# Tuning a nanobody against the protease Prp

The target is the ribosomal processing cysteine protease Prp from Eubacteriales.

Target sequence: MTKVVFRRDAEGMVSSVDILGHAGYADEGEDIVCAAITSAVQLAHIMLNDMMGLVFDTVVEQEGAHIAMDFSDDVREAAQNVLEALQMHYREMQENYPEFIQVTEV

Starting nanobody, numbered sequentially along the chain: QVQLVESGGGLVQPGGSLRLSCAASGFSLSDASNYWVRQAPGKGPEWLSHMSKDGSTAKYTDSVKGRFTISRDNAKNTLYLQMNSLKPDDTAVYYCVALDISEGWKQYWGQGTQVTVSS

The predicted pose of the binder on its target:
């Protein structure tokens, strides 16, 4: 199961995204969902980093088992459209694949 | 084997300048996004600047914009950070980072080079 955690600041803006626990594909259905999760965050990163040119923190651990993006105050507002779209997409994936992805907000 | 090696750190007075270098081996910097990241004592890492794979885009956080310049020499496979008008708050370990998201989100870090801005 992959866990996706969105954090919001006091003003309700998404401040960080963490994707955890998809390393080591064990099951065939899990492999497809993990690939879809990774593809979605890759697209979001291209949009934020390459197209919009935002400077934000990216951490990758355990060969992609943990991907984290953290947005400081100076770029956070600019990132919101992409981050909200990513959250909407992952929530739809959770509805279709509840055994493989869990989306939480803190 | 992939390796990033930073150099050019040291002790400098406020208002001074330093140029950091990051020599890459085992891959081409032009195949990845390149970044400078610093970590001050007791603080989390701060991502300062990035350069796109094709070198056409260079971006900076507000704290260093106008003072720091990222550049890359593809022939030498080396990333640079020109640091001007240095302040004591710039004191940190500076890391070169490469991120290749096309093949499983591979992220590589150098060992870091210490920059100390002090009178």
């Amino acid at each position: 199961m992959t866990k996706v955690v969105f954090r919001r600041d006091a003003e309700g803006m998404v401040s960080s995204v963490d994707i955890l626990g998809h390393a080591g594909y064990a099951d065939e259905g899990e492999d497809i969902v993990c690939a879809a999760i990774t593809s979605a965050v890759q697209l979001a990163h291209i949009m934020l980093n390459d197209m919009m040119g935002l400077v934000f923190d990216t951490v990758v651990e355990q060969e992609g088992a943990h991907i984290a993006m953290d947005f400081s105050d100076d770029v956070r507002e600019a990132a919101q459209n992409v981050l909200e779209a990513l959250q909407m997409h992952y929530r739809e994936m959770q509805e279709n694949y509840p055994e493989f992805i869990q989306v939480t907000e803190v | 084997q992939v390796q990033l090696v930073e150099s050019g750190g040291g002790l400098v007075q406020p208002g001074g300048s330093l140029r950091l270098s990051c020599a890459a081996s085992g891959f081409s910097l032009s195949d990845a996004s390149n970044y400078w990241v610093r970590q001050a004592p007791g603080k989390g890492p701060e991502w300062l600047s990035h350069m796109s794979k094709d070198g056409s885009t260079a971006k900076y956080t507000d704290s260093v914009k106008g003072r720091f310049t990222i550049s890359r020499d593809n022939a030498k496979n080396t990333l640079y950070l020109q640091m001007n008008s240095l302040k004591p708050d710039d004191t940190a370990v500076y890391y070169c980072v490469a991120l290749d998201i096309s093949e499983g989100w591979k992220q590589y870090w150098g060992q870091g080079t210490q920059v100390t801005v002090s009178s």

All structures and binding effects here were computed rather than measured.

## CDR3 and the target's helix

With D54S/I101L/W105L included, the binder was predicted to underperform the starting baseline. In CDR3, W105 had rested against target V41, Q42, H45, V60 and I67, and I101 against Q42, H45 and I46. D54, in CDR2, had no stable contact. The mutant could not be placed reliably, and no single change can be blamed.

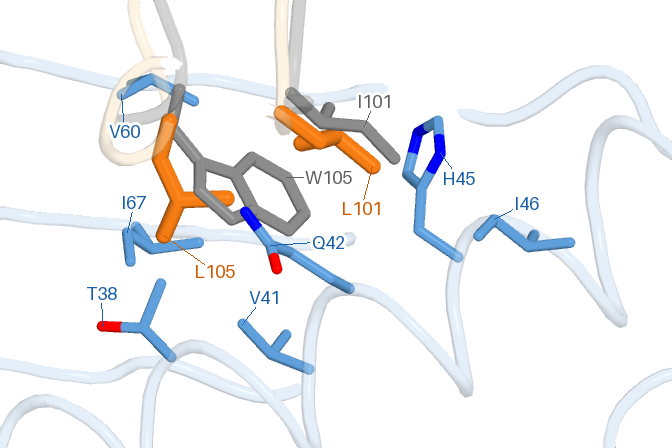
W105L and I101L near target V41, Q42, H45 and V60, with old side chains gray, new ones orange and target residues blue. In every panel, a dashed line is a polar contact in that particular model; a bond that most other predictions lack is treated as absent in the text.

For I101V/S102R, the predicted verdict was unfavorable. Valine shortened the side chain lying along the target helix, while arginine added bulk and charge where S102 had only grazed target Q42. No dependable binding mode emerged.

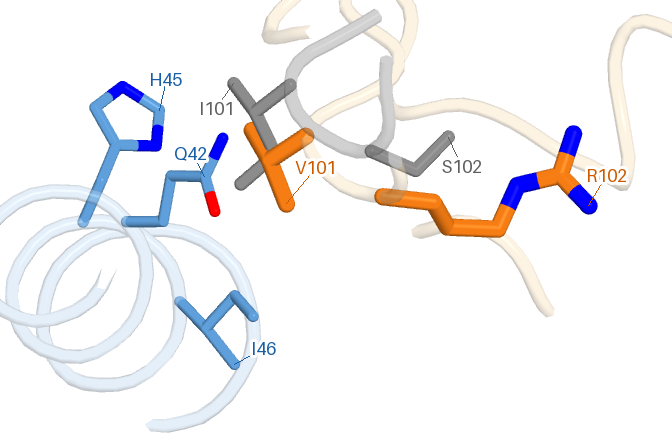
I101V and S102R beside target Q42, H45 and I46.

When W105Y was introduced, the modelled complex was weaker, and its geometry uncertain. Tyrosine is aromatic too, but its smaller, more polar ring system may have covered target V41, V60 and I67 less well.

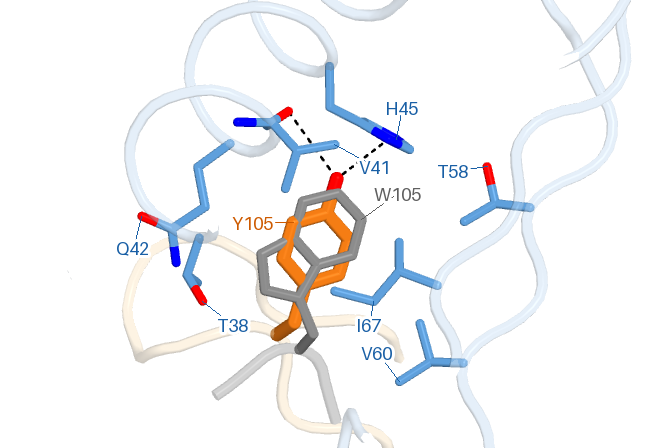
W105Y among target V41, Q42, H45, V60 and I67.

## CDR2 and the surface around N49

Carrying Y35I/H50R/L99Q, the binder was expected to trail the baseline. Y35, in CDR1, had hydrogen-bonded to target N49, H50 in CDR2 to the backbone of N49 and L54, and L99 in CDR3 had touched T58. With all three altered, the binder found no convincing placement.

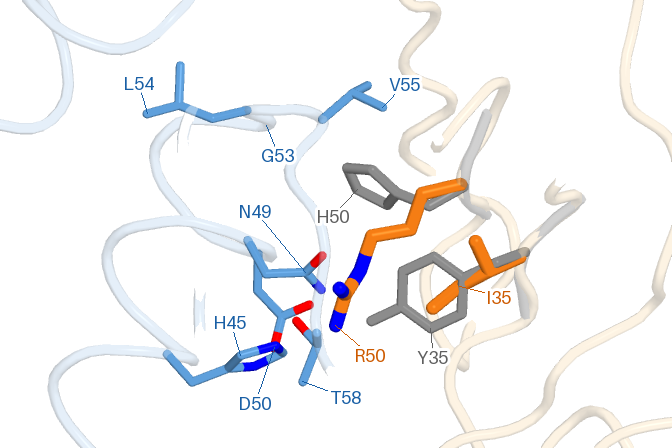
H50R and Y35I, overlaid on the earlier design's pose, near target N49, L54 and V55.

Looking at H50N/D100E, the computed verdict was favorable, and this became the baseline. The smaller N50 hydrogen-bonded to target N49 but gave up histidine's contacts with G53, L54 and V55. Binder K59 gained contacts with target N49 and D50, including a salt bridge to D50, while Y35 lost its hydrogen bond and I101 lost target I46. Position 100 in CDR3 made no lasting contact either way. The salt bridge may have offset the losses, but neither change was tested alone.

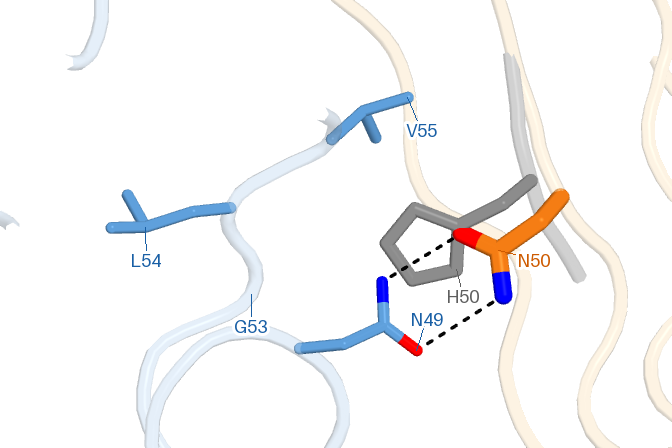
H50N beside target N49, G53, L54 and V55.

With K59H/W105V, the predicted complex was far weaker and had no trustworthy arrangement. Histidine, shorter and mostly neutral, was a poor candidate to keep K59's salt bridge to target D50, and valine removed most of tryptophan's broad surface. Either could have been costly.

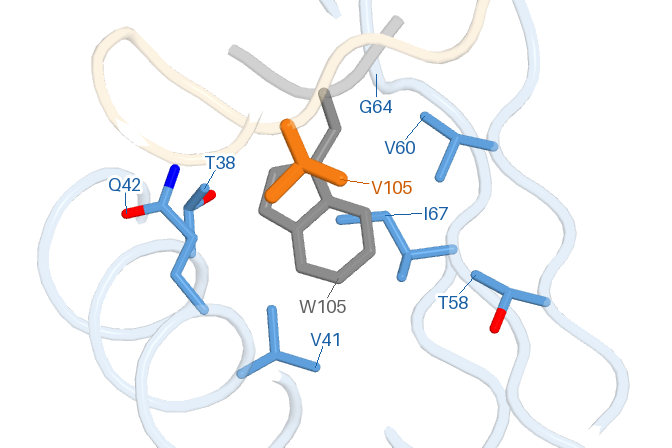
W105V near target V41, Q42, V60 and I67.

With T57S in place, the binder was predicted to outbind the baseline, and the change was kept. Neither residue at this CDR2 position held a contact with the target. Binder K59 actually lost its salt bridge, and Q107 its contact with target V59, so the contacts did not explain the gain.

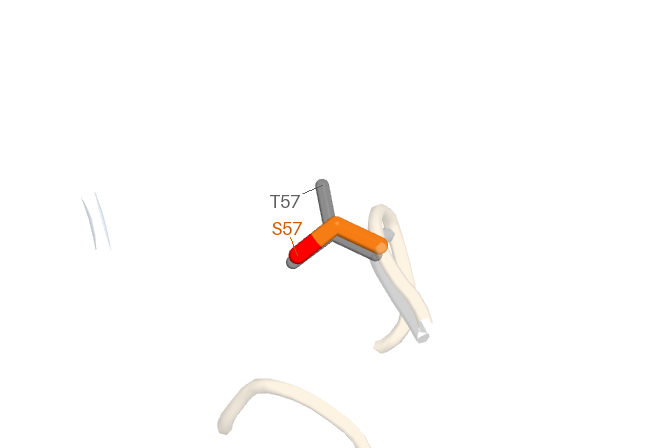
T57S, with no target residue close enough to be drawn.

## Where the loops meet Q42, H45 and N49

For I101V alone, the modelled verdict was strongly unfavorable. Valine still touched target Q42 and H45, and binder W105 even gained a hydrogen bond to the backbone of target T38. One carbon fewer may have meant a looser fit, though the contacts hardly accounted for so large a drop.

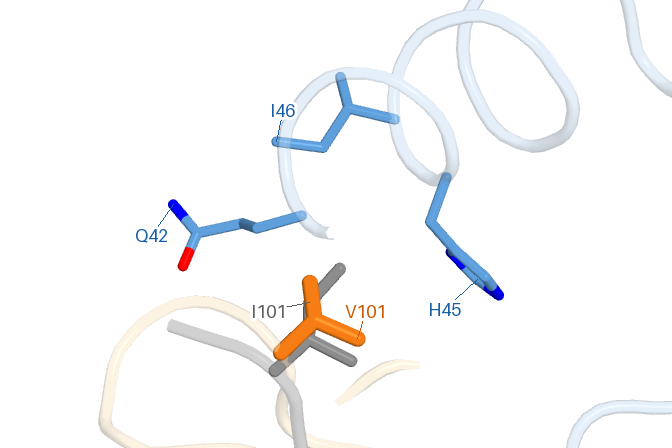
I101V beside target Q42, H45 and I46.

When S28T/S33T/N50H was introduced, the computed complex was tighter, giving a new baseline. The restored H50 hydrogen-bonded to target N49 and the L54 backbone, and lay against G53 and V55. Binder Y35 regained its bond to N49 and Q107 its contact with V59, while K59 left N49 and D50. In CDR1, T28 made no persistent contact and T33 only brushed target N49 and D50. Histidine's combination of a flat ring and hydrogen bonding plausibly helped, but its share was not isolated.

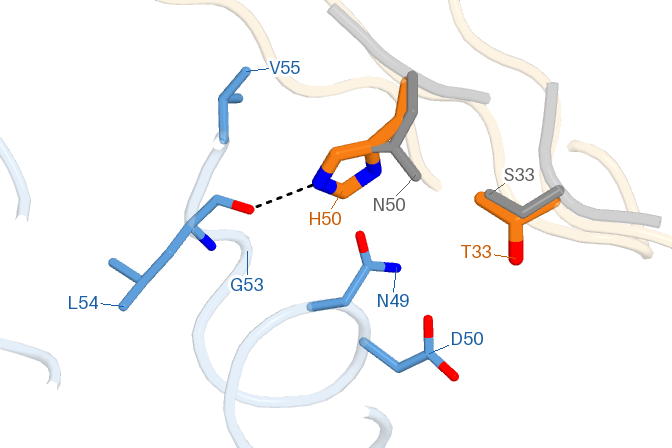
N50H and S33T near target N49, D50, G53, L54 and V55.

With Y35L/K59R/S102D included, the binder was predicted to fall far behind the baseline. Leucine could not supply Y35's hydrogen bond to target N49, arginine enlarged the residue touching G53, and aspartate put a charge near Q42. The mutant's position was too uncertain to separate these effects.

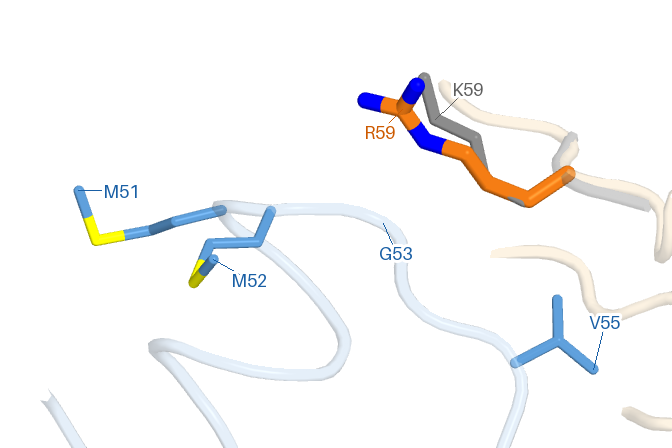
K59R, overlaid on the earlier design's pose, near target M51, M52, G53 and V55.

Looking at Y35Q/H50K, the predicted verdict was heavily unfavorable, with no reliable complex. Both rings that had hydrogen-bonded to target N49 became flexible chains. Glutamine and lysine can donate hydrogen bonds, so polarity alone was apparently not enough here.

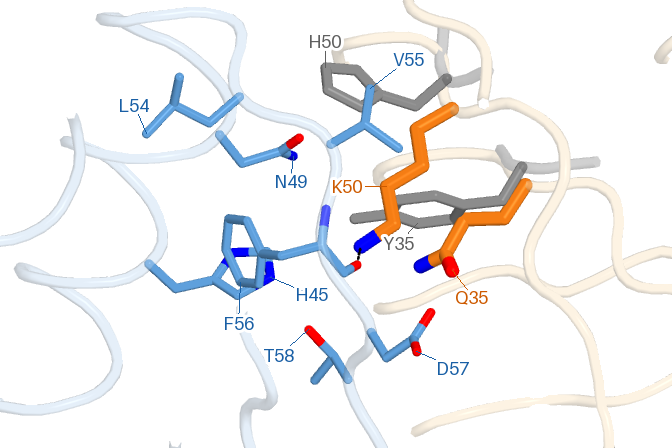
H50K and Y35Q near target N49, L54 and V55.

When H50L/I101F/Q107Y was introduced, the modelled complex was much weaker and poorly defined. Leucine removed H50's hydrogen-bonding groups, and phenylalanine brought a rigid ring to the target helix. Tyrosine replaced CDR3's Q107, which had bonded to the backbone of target T58 and V60. Any of these could have disrupted the fit.

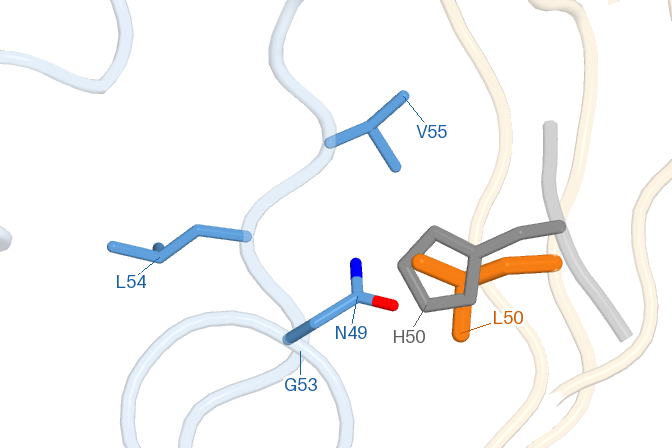
H50L beside target N49, G53, L54 and V55.

## CDR3 between helix and strand

With I101V tried on the current baseline, the binder was again expected to underperform, though less severely. Contacts with target Q42 and H45 persisted, so any cost of the shorter side chain probably lay in how closely it fitted.

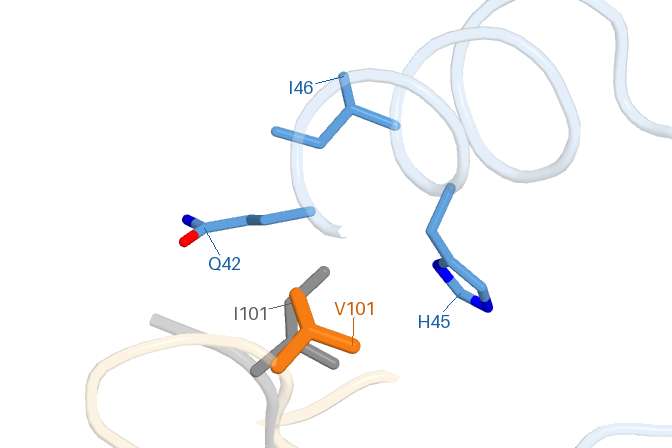
I101V next to target Q42, H45 and I46.

For L99V, the computed verdict was strongly unfavorable, and the binder could not be positioned with confidence. L99 had spanned target H45 on the helix and T58 on the strand. Valine, shorter and branched nearer the backbone, probably lacked that reach.

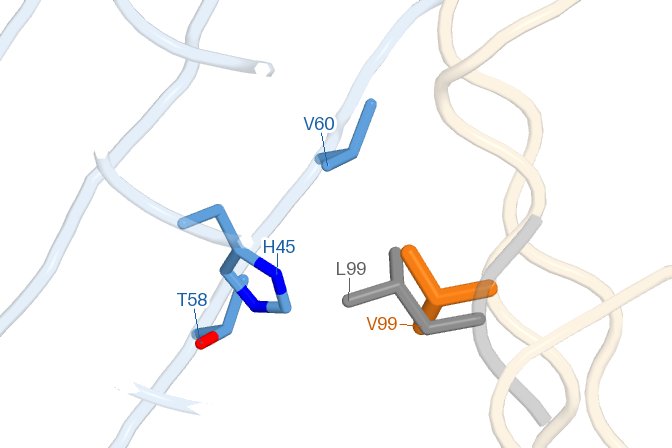
L99V near target H45, T58 and V60.

With D31N/I101L/S102R, the predicted complex was weaker. L101 kept the contacts with target Q42 and H45, but R102 lost serine's faint touch on Q42, and binder Q107 lost target V59. Position 31, in CDR1, stayed out of regular contact. These small differences did not identify a cause.

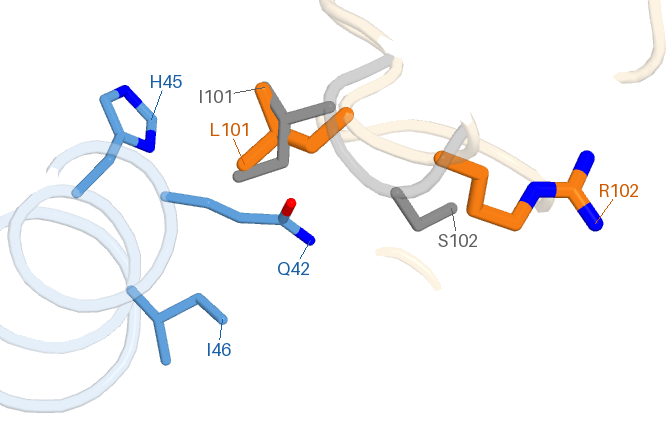
I101L and S102R near target Q42, H45 and I46.

Carrying T33Q/S102V, the binder was predicted to lag far behind the baseline, without a credible binding mode. T33 had only skimmed target N49 and D50, and S102 target Q42. Larger side chains may have crowded these margins or altered the loops.

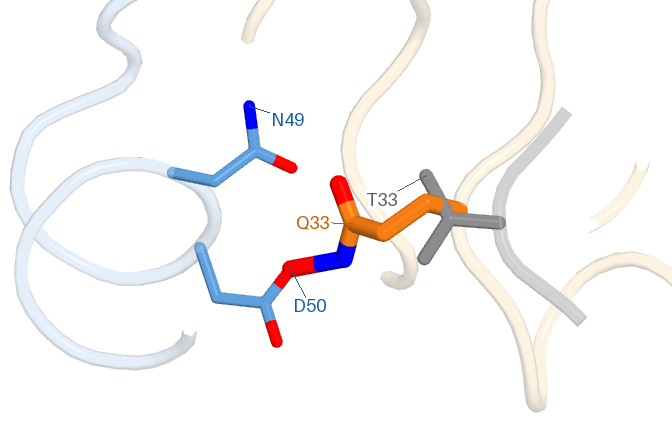
T33Q beside target N49 and D50.

Looking at I101R, the modelled verdict was favorable, and it became the baseline. Arginine kept isoleucine's contacts with target Q42 and H45, reached I46, hydrogen-bonded to H45 and formed a salt bridge with D50. Its long stem apparently did the nonpolar work while its charged tip found partners that isoleucine, valine and leucine could not use.

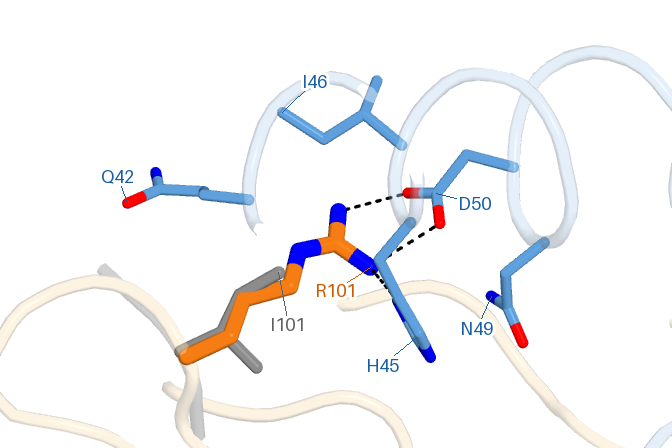
I101R along target Q42, H45, I46, N49 and D50.

When W105Y was introduced on this baseline, the predicted complex was far weaker. Tyrosine still touched target V41, Q42, V60 and I67 but lost H45. Binder L99 picked up H45, and the R101 backbone bonded to Q42, without making up the difference. This suggested that the site needed tryptophan's full width.

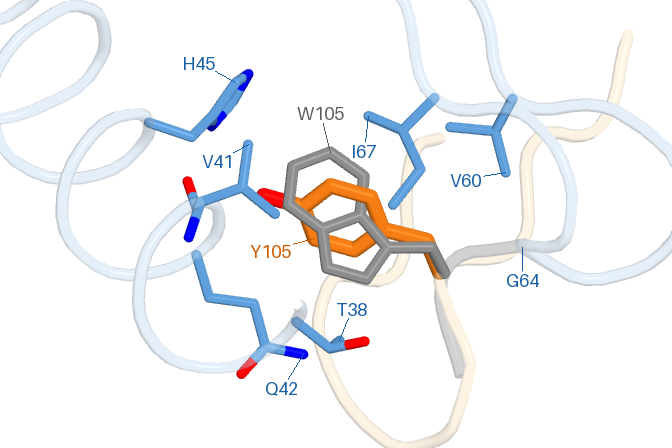
W105Y among target V41, Q42, H45, V60 and I67.

## The whole interface

The best design carried S28T/S33T/T57S/D100E/I101R, with histidine back at position 50. It was predicted to bind far better than the start, through a confidently modelled interface.

Final sequence: QVQLVESGGGLVQPGGSLRLSCAASGFTLSDATNYWVRQAPGKGPEWLSHMSKDGSSAKYTDSVKGRFTISRDNAKNTLYLQMNSLKPDDTAVYYCVALERSEGWKQYWGQGTQVTVSS

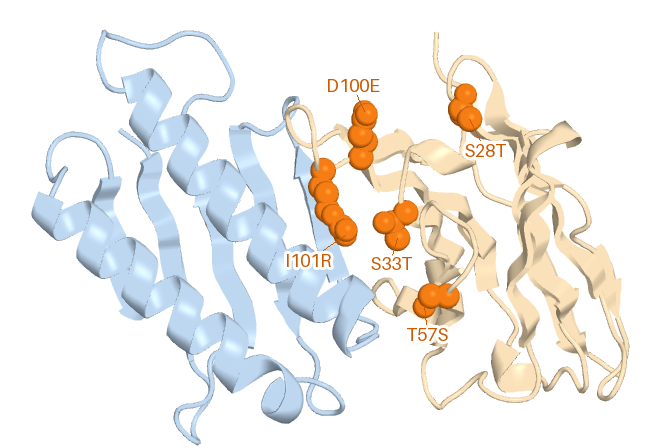
The final complex, with the target pale blue, the binder pale orange and side chains that differ from the start as orange spheres.

In CDR3, the predictions favor tryptophan at 105, covering target V41, Q42, H45, V60 and I67, and leucine at 99, reaching T58. At 101 they favor arginine, long enough to lie along the helix and pair with target D50.

Around target N49, they favor the hydrogen-bonding rings of binder Y35 and H50, although asparagine at 50 also appeared in an improved mutant. Binder Q107 bonded to the target backbone at T58 and V60, and K59 touched G53, but neither was changed alone. Framework W47 lay against target F56, D57 and T58, and framework T61 against V55; both went untested.

The clearest predicted things to avoid are smaller side chains at binder positions 99, 101 and 105, even conservative ones. Replacing Y35 or S102 also accompanied predicted losses every time, though always alongside other changes.